# Side-chain swaps in a minibinder against a MaoC family dehydratase

The target was a MaoC family dehydratase from Actinomycetes.

Target sequence: MTDILDLRFGATLPTVVLPAVSAEKMKTMAALLSDSNPIHFDVNAVRALGMGERPVNQGPTNMAYVMNYLGEVFGSVNDVRKLSVRFVGNVCAGDILEVSGTVDEVDVDLCTLTIQLRIQGGPLALTARASVTRRAVTQ

Starting binder sequence: GVLSEIFKGDLTLILNPEDFDDLSDDEKKFNRAAKKIQLLVIPIIDSSDEEVLKNIEDYKRRLDDWTDQIAAL

Computed backbone of the complex, before any changes:
């Protein structure tokens, strides 16, 4: 069923809506990654830097959303070879995110995709380029 | 490390390389970053807030294991 995703040039990949970004997980993530940047858990630091009123999500977590999306679409991240990411905006606690993608190039062995992480109804937070191993369509 | 800071601009992760030994030093760093995300970050985002708190010691063990794996490379 979903394991026969046709990676053809110009194809649109499914859109996935993620649960709201958890401020609690941001605190846990900061502790586990030894990331002392206070914008991940201290609203005063966020405000002082002019970044709004809510904690800012970690970059690695934003990349993980894209990796999970690719795993969901293709059944495993084992097919993904390379992921290039451009951070274009912040994701904050409480944001509801959408991940979407399109097929840009199709070679014999690899496909190139463009992936977007967007705040629902809002701006783009991240764009990514992924190369994935082509799956056999059937057979 | 590389994943402990906010990046402004481009970042590359290398997942599932065909031949790890053929990777440059920078590419090996990108591969380690990808493995760290898969091992530590993804399990947290895949869990409920309550499950993360309940399993905090397991996440600490995964970090220790990852650190040992990097030291062996």
């Amino acid at each position: 069923m979903t394991d026969i995703l046709d990676l053809r040039f110009g194809a649109t990949l499914p859109t996935v809506v993620l649960p709201a970004v958890s401020a609690e997980k941001m605190k846990t993530m900061a502790a586990l990654l030894s990331d002392s940047n206070p914008i991940h858990f201290d609203v005063n630091a966020v405000r002082a830097l002019g970044m709004g009123e809510r904690p800012v999500n970690q970059g690695p977590t934003n990349m993980a959303y894209v990796m999970n999306y690719l795993g969901e679409v293709f059944g495993s991240v084992n097919d993904v070879r390379k992921l290039s990411v451009r951070f274009v905006g912040n994701v904050c606690a409480g944001d509801i995110l959408e991940v979407s993608g399109t097929v840009d190039e199709v070679d014999v062995d690899l496909c190139t995709l463009t992936i977007q992480l967007r705040i629902q109804g809002g701006p783009l937070a991240l764009t990514a380029r992924a190369s994935v191993t082509r799956r056999a369509v059937t057979q | 490390g590389v994943l402990s800071e906010i990046f402004k601009g481009d970042l590359t992760l290398i997942l599932n390389p065909e031949d790890f030994d053929d990777l440059s030093d920078d590419e090996k760093k990108f591969n380690r970053a990808a493995k760290k995300i898969q091992l530590l970050v993804i399990p947290i985002i895949d869990s409920s807030d309550e499950e993360v708190l309940k399993n905090i010691e397991d996440y600490k063990r995964r970090l220790d294991d990852w650190t040992d794996q990097i030291a062996a490379l």

All structures and binding outcomes below were predicted by computer, not measured.

## Round 1: D10E, T12N, D49H

In the binder's strand, D10 formed a salt bridge with target R86, while T12 touched target K82 and hydrogen-bonded to S84. Binder D49, in helix 3, bonded to target S22 and K25. With all three swapped, the modelled interaction got weaker, and the starting design remained the baseline.

E10 and N12 only grazed target K82 and R81, respectively, while H49 bonded to target T28. These new neighbors suggested that the strand had slipped, though no single swap could be blamed.

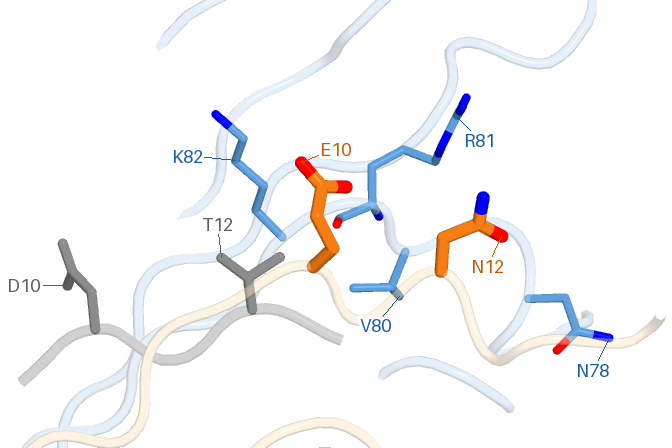
T12N and D10E near target R81 and K82, with the old binder laid onto the new pose, old side chains in gray, new ones in orange and target residues in blue. These views use one predicted model apiece and draw its polar contacts as dashes; a bond that most other predictions lack is treated as absent in the text.

## Round 2: K8S, L15K, Q38M

Binder loop residue K8 had no steady contact. L15, just past the strand, lay against target M67 and V80, and Q38 in helix 2 touched M67. The combination was expected to enhance affinity and became the baseline.

M38 spread across target P60, M63, A64 and M67, a nonpolar patch suited to methionine's flexible, oily chain. K15 kept the backbone bond to target R81 and bonded to the N78 backbone, while S8 brushed target F87. Methionine was a plausible contributor, but was not tested alone.

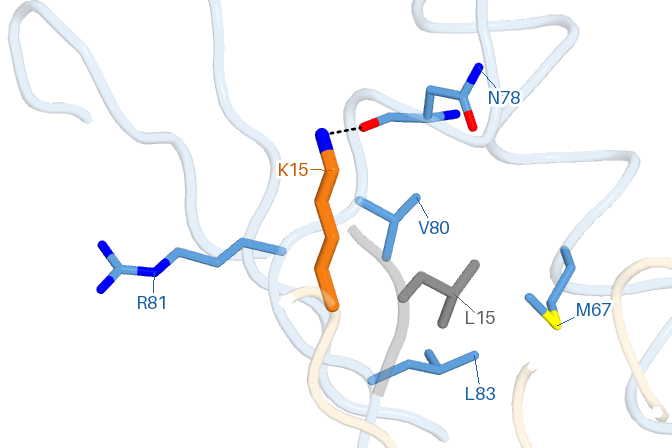
L15K beside target M67, N78, V80 and R81.

## Round 3: V41L, D46N

Both swaps lay in binder helix 2, where V41 touched target M29 and D46 hydrogen-bonded to target N68. Together they were predicted to stabilize the complex, and both were carried forward.

The longer L41 reached target L33 and P60, while N46 kept the N68 bond without a negative charge. Better nonpolar contact, removal of the charge, or both could have accounted for the gain.

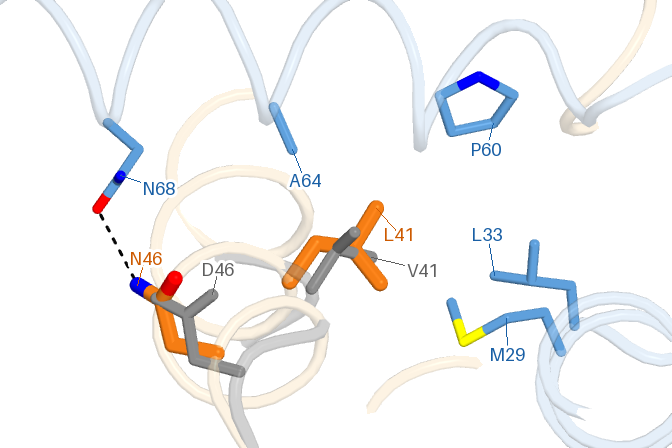
V41L and D46N with target M29, L33, P60 and N68.

## Round 4: S8K, I14P, N46D

Binder S8 lightly touched target F87, strand residue I14 skimmed target R81 and K82, and N46 bonded to target N68. After these swaps the modelled interaction got much weaker, so the baseline stood.

Binder L11 switched its backbone partner from target V85 to L83, and the G9 bond to target F87 and D10 bridge to target R86 disappeared. Proline lacks a backbone NH and may have disturbed the strand's register. D46 also sat near the like-charged target E72, while K8 made only faint contacts.

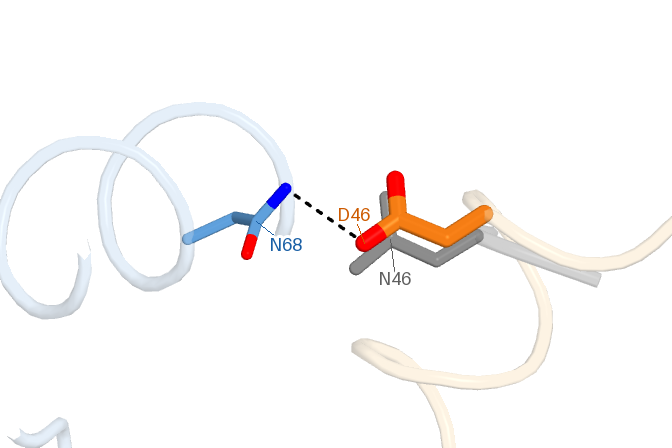
N46D next to target N68.

## Round 5: D10E

This round lengthened the acidic strand residue D10, which formed a salt bridge with target R86. Predicted affinity was essentially unchanged, and D10 stayed.

E10 rested against R86 without the bridge. Its tolerance here suggested that the other swaps, or the combination, had caused the decline in round 1.

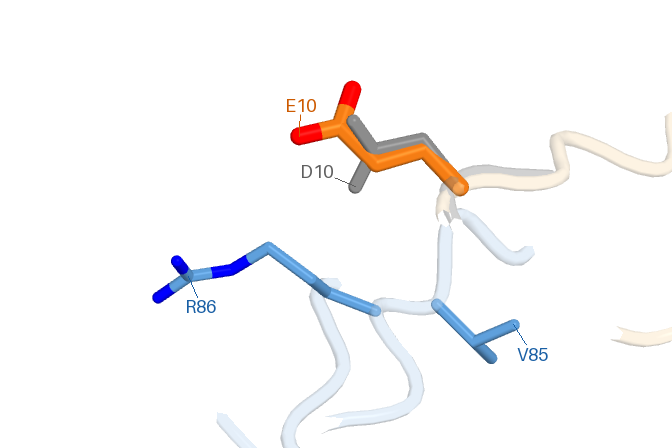
D10E beside target V85 and R86.

## Round 6: D10S

Binder D10, the partner of target R86, was next replaced with a small, neutral serine. The swap was expected neither to help nor to hurt, and was not kept.

S10 made only glancing contact with target V85 and R86. The salt bridge appeared dispensable, perhaps because water competes well for such charges.

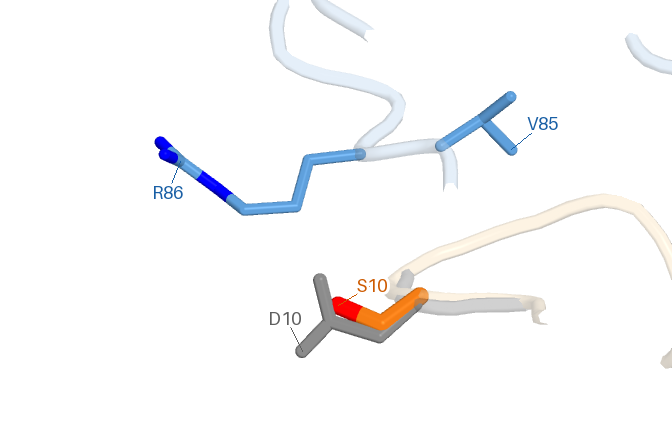
D10S near target V85 and R86.

## Round 7: K15L

Binder K15 touched target N78 and R81 and hydrogen-bonded to their backbones. Restoring leucine made the modelled interaction stronger, and this design became the baseline.

L15 regained target M67 and V80 while keeping the R81 backbone bond. Nearby, binder I14 settled against target K82, and D19 formed a salt bridge with R81. The nonpolar site probably suited leucine better than a charged chain, implying that the gain in round 2 had come from K8S, Q38M or both.

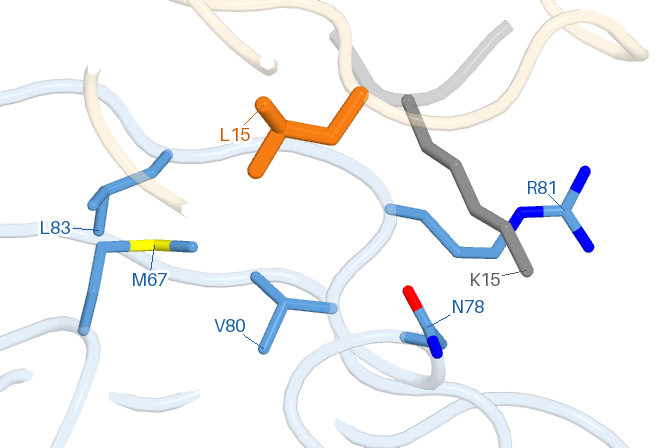
K15L among target M67, N78, V80 and R81.

## Round 8: F7H, L41Y, L53F

Binder loop residue F7 contacted target G59, P60, M63 and F87. L41 touched target L33 and P60, and L53 in helix 3 touched target T28. The swaps were predicted to destabilize the complex greatly and were dropped.

H7 kept only faint contact with target G59 and F87, and F53 had no steady partner. Y41 added target M29 and A64, but binder M38 lost P60. Putting polar histidine on a nonpolar patch was a likely cost, possibly compounded by crowding from tyrosine.

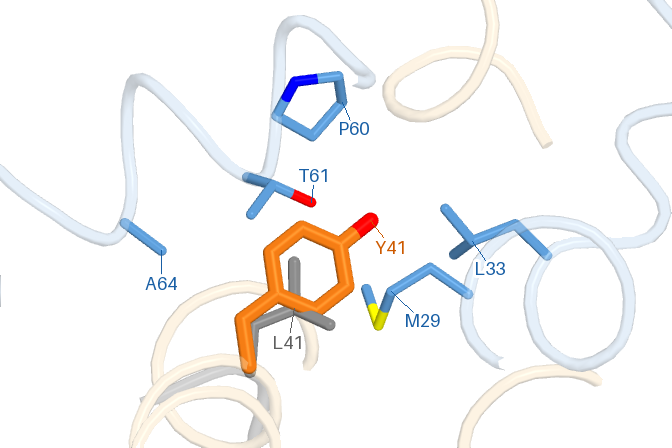
L41Y with target M29, L33, P60 and A64.

## Round 9: S8D, L11F, D49N

Binder S8 brushed target F87, and strand residue L11 lay against target M63. D49 touched target K25 and bonded to T28, close to the like-charged E24. This set was expected to reduce affinity, leaving the baseline in place.

F11 added side-chain contact with target V85 and F87, D8 still grazed F87, and N49 retained K25 and T28. However, binder G9 lost its backbone bond to F87 and M38 lost target P60. The larger ring may have displaced its neighbors.

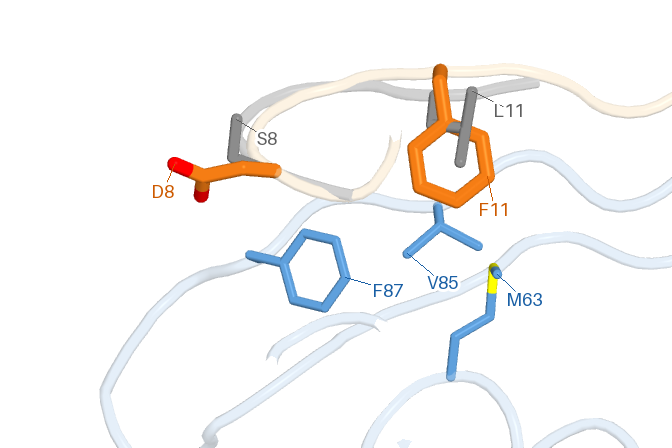
L11F and S8D near target M63, V85 and F87.

## Round 10: L41V, D49P

Binder L41 contacted target L33 and P60, while D49 engaged target K25 and T28. With valine and proline in their places, the modelled interaction held about steady. Neither was retained.

V41 touched its surroundings only lightly and P49 skimmed K25, but binder M38 and I42 gained contact with target A64, perhaps compensating. The result cast doubt on L41 as the sole source of the gain in round 3.

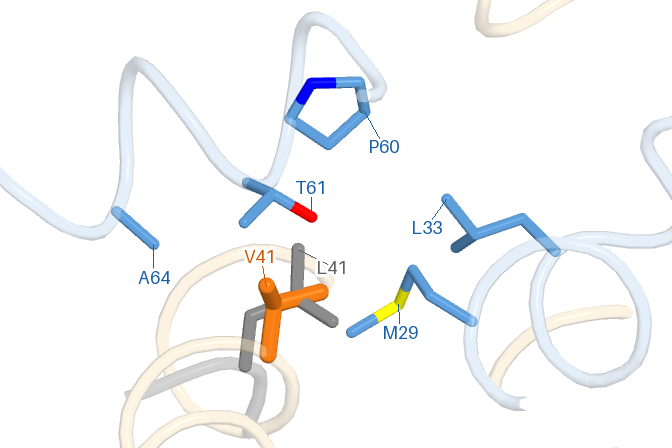
L41V facing target M29, L33, P60, T61 and A64.

## Round 11: L53F

Binder L53, which touched target T28 from helix 3, was changed to phenylalanine alone. No appreciable change in affinity was predicted, and leucine stayed.

F53 found no steady partner, and binder V52 also lost T28. These contacts seemed to matter little, which pointed to F7H, L41Y or both as the main cost in round 8.

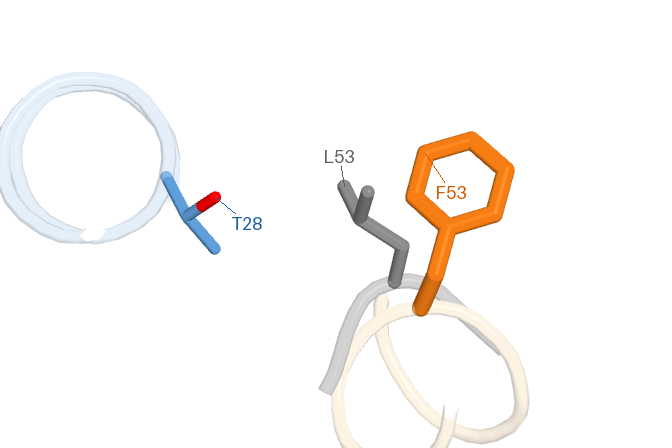
L53F near target T28.

## Round 12: N16D, L53K

Binder loop residue N16 lay against target R81, and L53 against target T28. The pair left the predicted stability of the complex about the same and was not adopted.

D16 formed a salt bridge and a backbone bond with R81, while K53 only grazed T28. Binder E18 and D19 already paired with that arginine, so another acid may have had little to add.

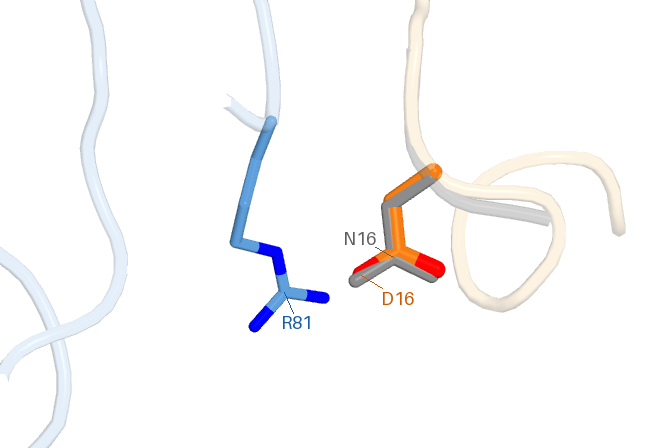
N16D beside target R81.

## Round 13: L63Y

Binder L63, in helix 3, rested on target L32. Tyrosine at this position was expected to hurt binding, so the baseline kept leucine.

Y63 contacted target L33 instead, while binder L41 lost L33 and I44 lost L32. The bulky, hydroxyl-bearing ring probably disrupted the fit of the aliphatic side chains around these target leucines.

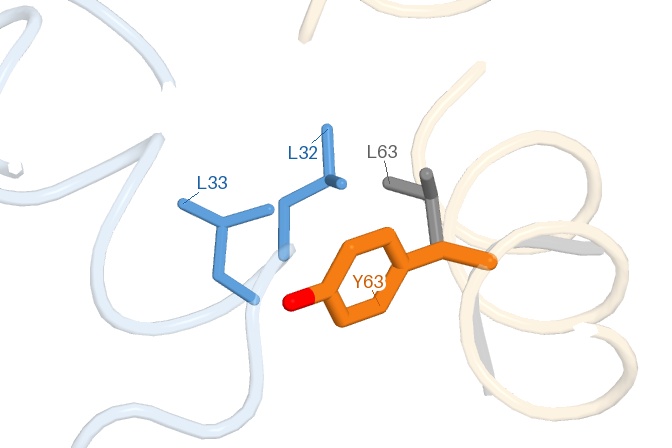
L63Y with target L32 and L33.

## Round 14: D10S, I14P, E57P

In the binder's strand, D10 paired with target R86 and I14 touched target K82. E57, in helix 3, had no steady contact. The modelled interaction got weaker with these swaps, and they were discarded.

S10 and P14 made only slight contacts and P57 no steady ones, while binder L15 lost side-chain contact with target R81. Since D10S had been neutral on an earlier baseline, the prolines were the likelier cause, as proline can distort both strands and helices.

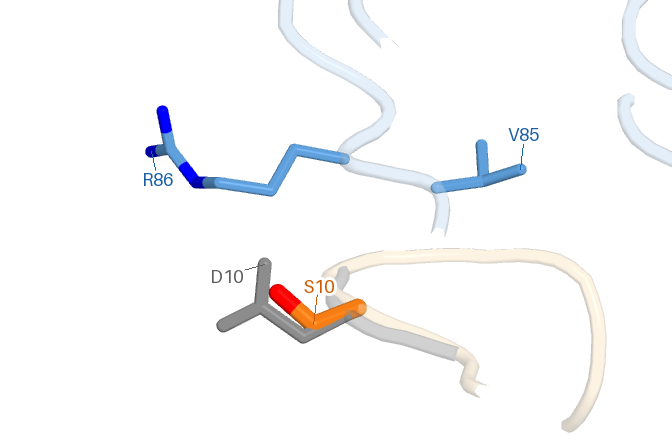
D10S alongside target V85 and R86.

## Round 15: V52I

Binder V52, in helix 3, touched target T28. Extending it to isoleucine had little effect on expected affinity, and the baseline was unchanged.

I52 also reached target K25, and binder Y59 met target L32, but D49 lost its bond to T28. These small gains and losses may have cancelled out.

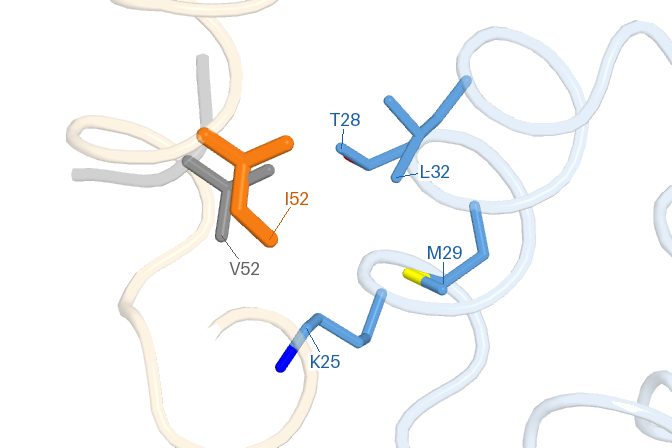
V52I near target K25, T28, M29 and L32.

## Round 16: L13Y, L15M, D19S

Binder strand residue L13 touched target M63, L15 contacted target M67, V80 and R81, and D19 formed a salt bridge with R81. The swaps were predicted to destabilize the complex and were not carried forward.

Y13 kept M63 and the backbone bond to target L83. M15 traded M67 for target V77, and S19 had no steady partner. Binder T12 and N16 also lost contacts, suggesting a looser strand and loop, though the individual effects were not separated.

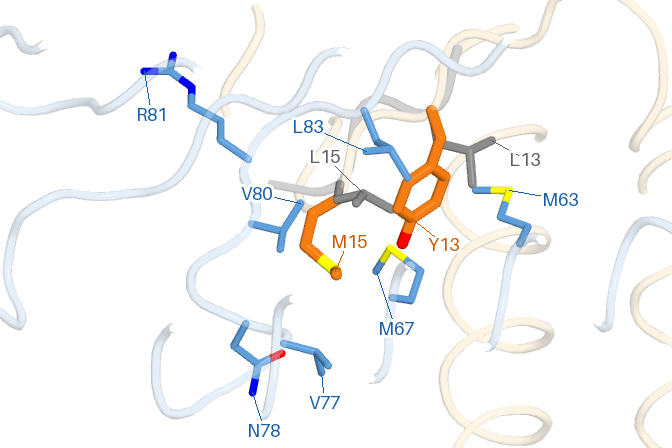
L15M and L13Y among target M63, M67, V77, V80 and R81.

## Round 17: L13F, I45F

Binder L13 lay against target M63, and I45 in helix 2 against target A64 and Y65. Introducing both phenylalanines was expected to reduce affinity sharply. The baseline was retained.

F13 kept the old contacts, but binder L11 lost M63 and M38 lost target P60. F45 left A64, touching target Y65 and N68 and making a backbone bond to K25. One or both rings were probably too large for this closely fitted region.

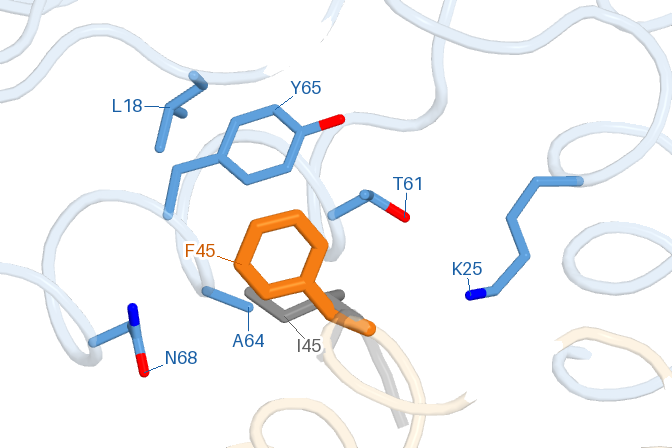
I45F with target K25, A64, Y65 and N68.

## Round 18: F7L, D19N, I56F

Binder F7 covered target G59, P60, M63 and F87, D19 paired with target R81, and I56 in helix 3 touched target L32. These swaps were expected to hurt binding and were set aside.

L7 retained only P60, N19 lost the salt bridge, and binder G9 lost its backbone bond to F87. F56 added target T28 and A31, evidently without making up the difference. As in round 8, the decline was consistent with a preference for phenylalanine at binder position 7.

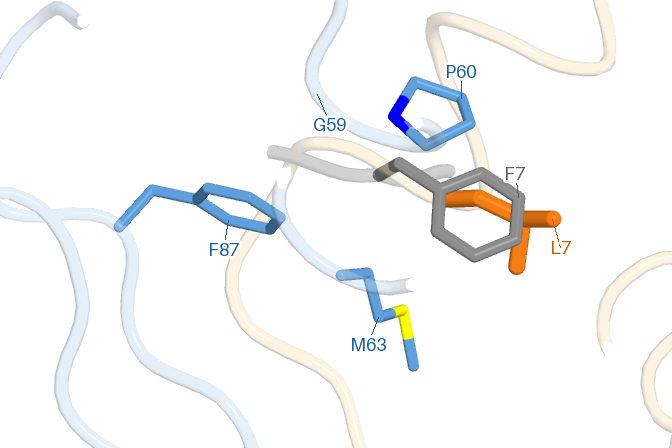
F7L beside target G59, P60, M63 and F87.

## Round 19: N16S, E18L

In the loop after the binder's strand, N16 touched target R81 and E18 formed a salt bridge with it. The modelled interaction was about as strong after both swaps, and neither was kept.

S16 stayed against R81 and bonded to its backbone, whereas L18 merely brushed it. The E18 bridge seemed expendable, possibly because binder D19 still supplied a nearby acid.

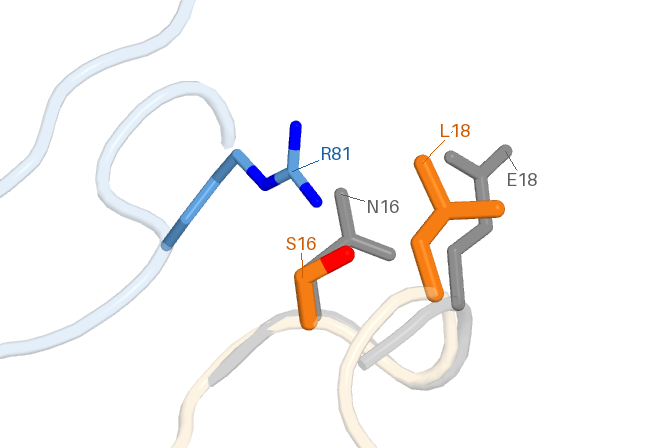
N16S and E18L around target R81.

## The best design and what the target favored

The best design came from round 7 and was predicted to bind far more strongly than the start. It carried K8S, Q38M, V41L and D46N, with position 15 restored to leucine.

Final binder sequence: GVLSEIFSGDLTLILNPEDFDDLSDDEKKFNRAAKKIMLLLIPIINSSDEEVLKNIEDYKRRLDDWTDQIAAL

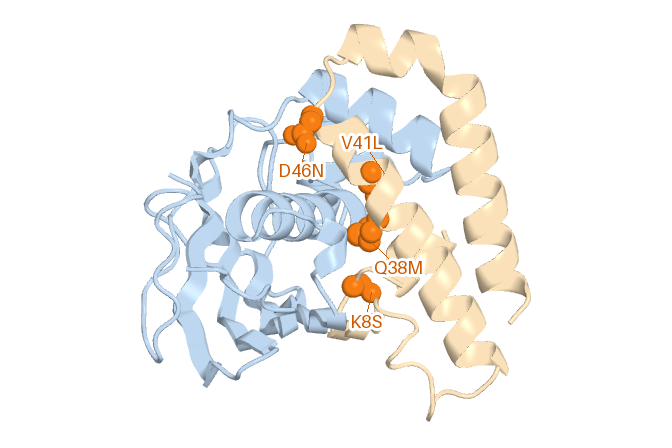
The final complex, with the target in pale blue, the binder in pale orange and side chains that differ from the start as orange spheres.

The predictions favored a binder strand held in register, with backbone bonds from G9, L11, L13 and L15 to target F87, V85, L83 and R81. Leucine at binder position 15, against target M67 and V80, was the only side chain shown to be an improvement in isolation.

They also favored closely fitted nonpolar side chains over target P60, M63 and A64, supplied by binder F7, L11, L13, M38 and I45. Binder L41, I44, I56 and L63 covered target L32 and L33, and neutral N46 bonded to target N68. Most of this evidence came from combined swaps. Binder positions 10, 16, 18, 52 and 53 were tolerant, and adding or removing their salt bridges changed little.

The predictions argued against lysine at binder position 15 and tyrosine at 63. Less certainly, they argued against replacing F7 or D19, placing proline at 14, and putting aromatic rings at 11, 13, 41 or 45, where extra bulk tended to come with lost contacts next door.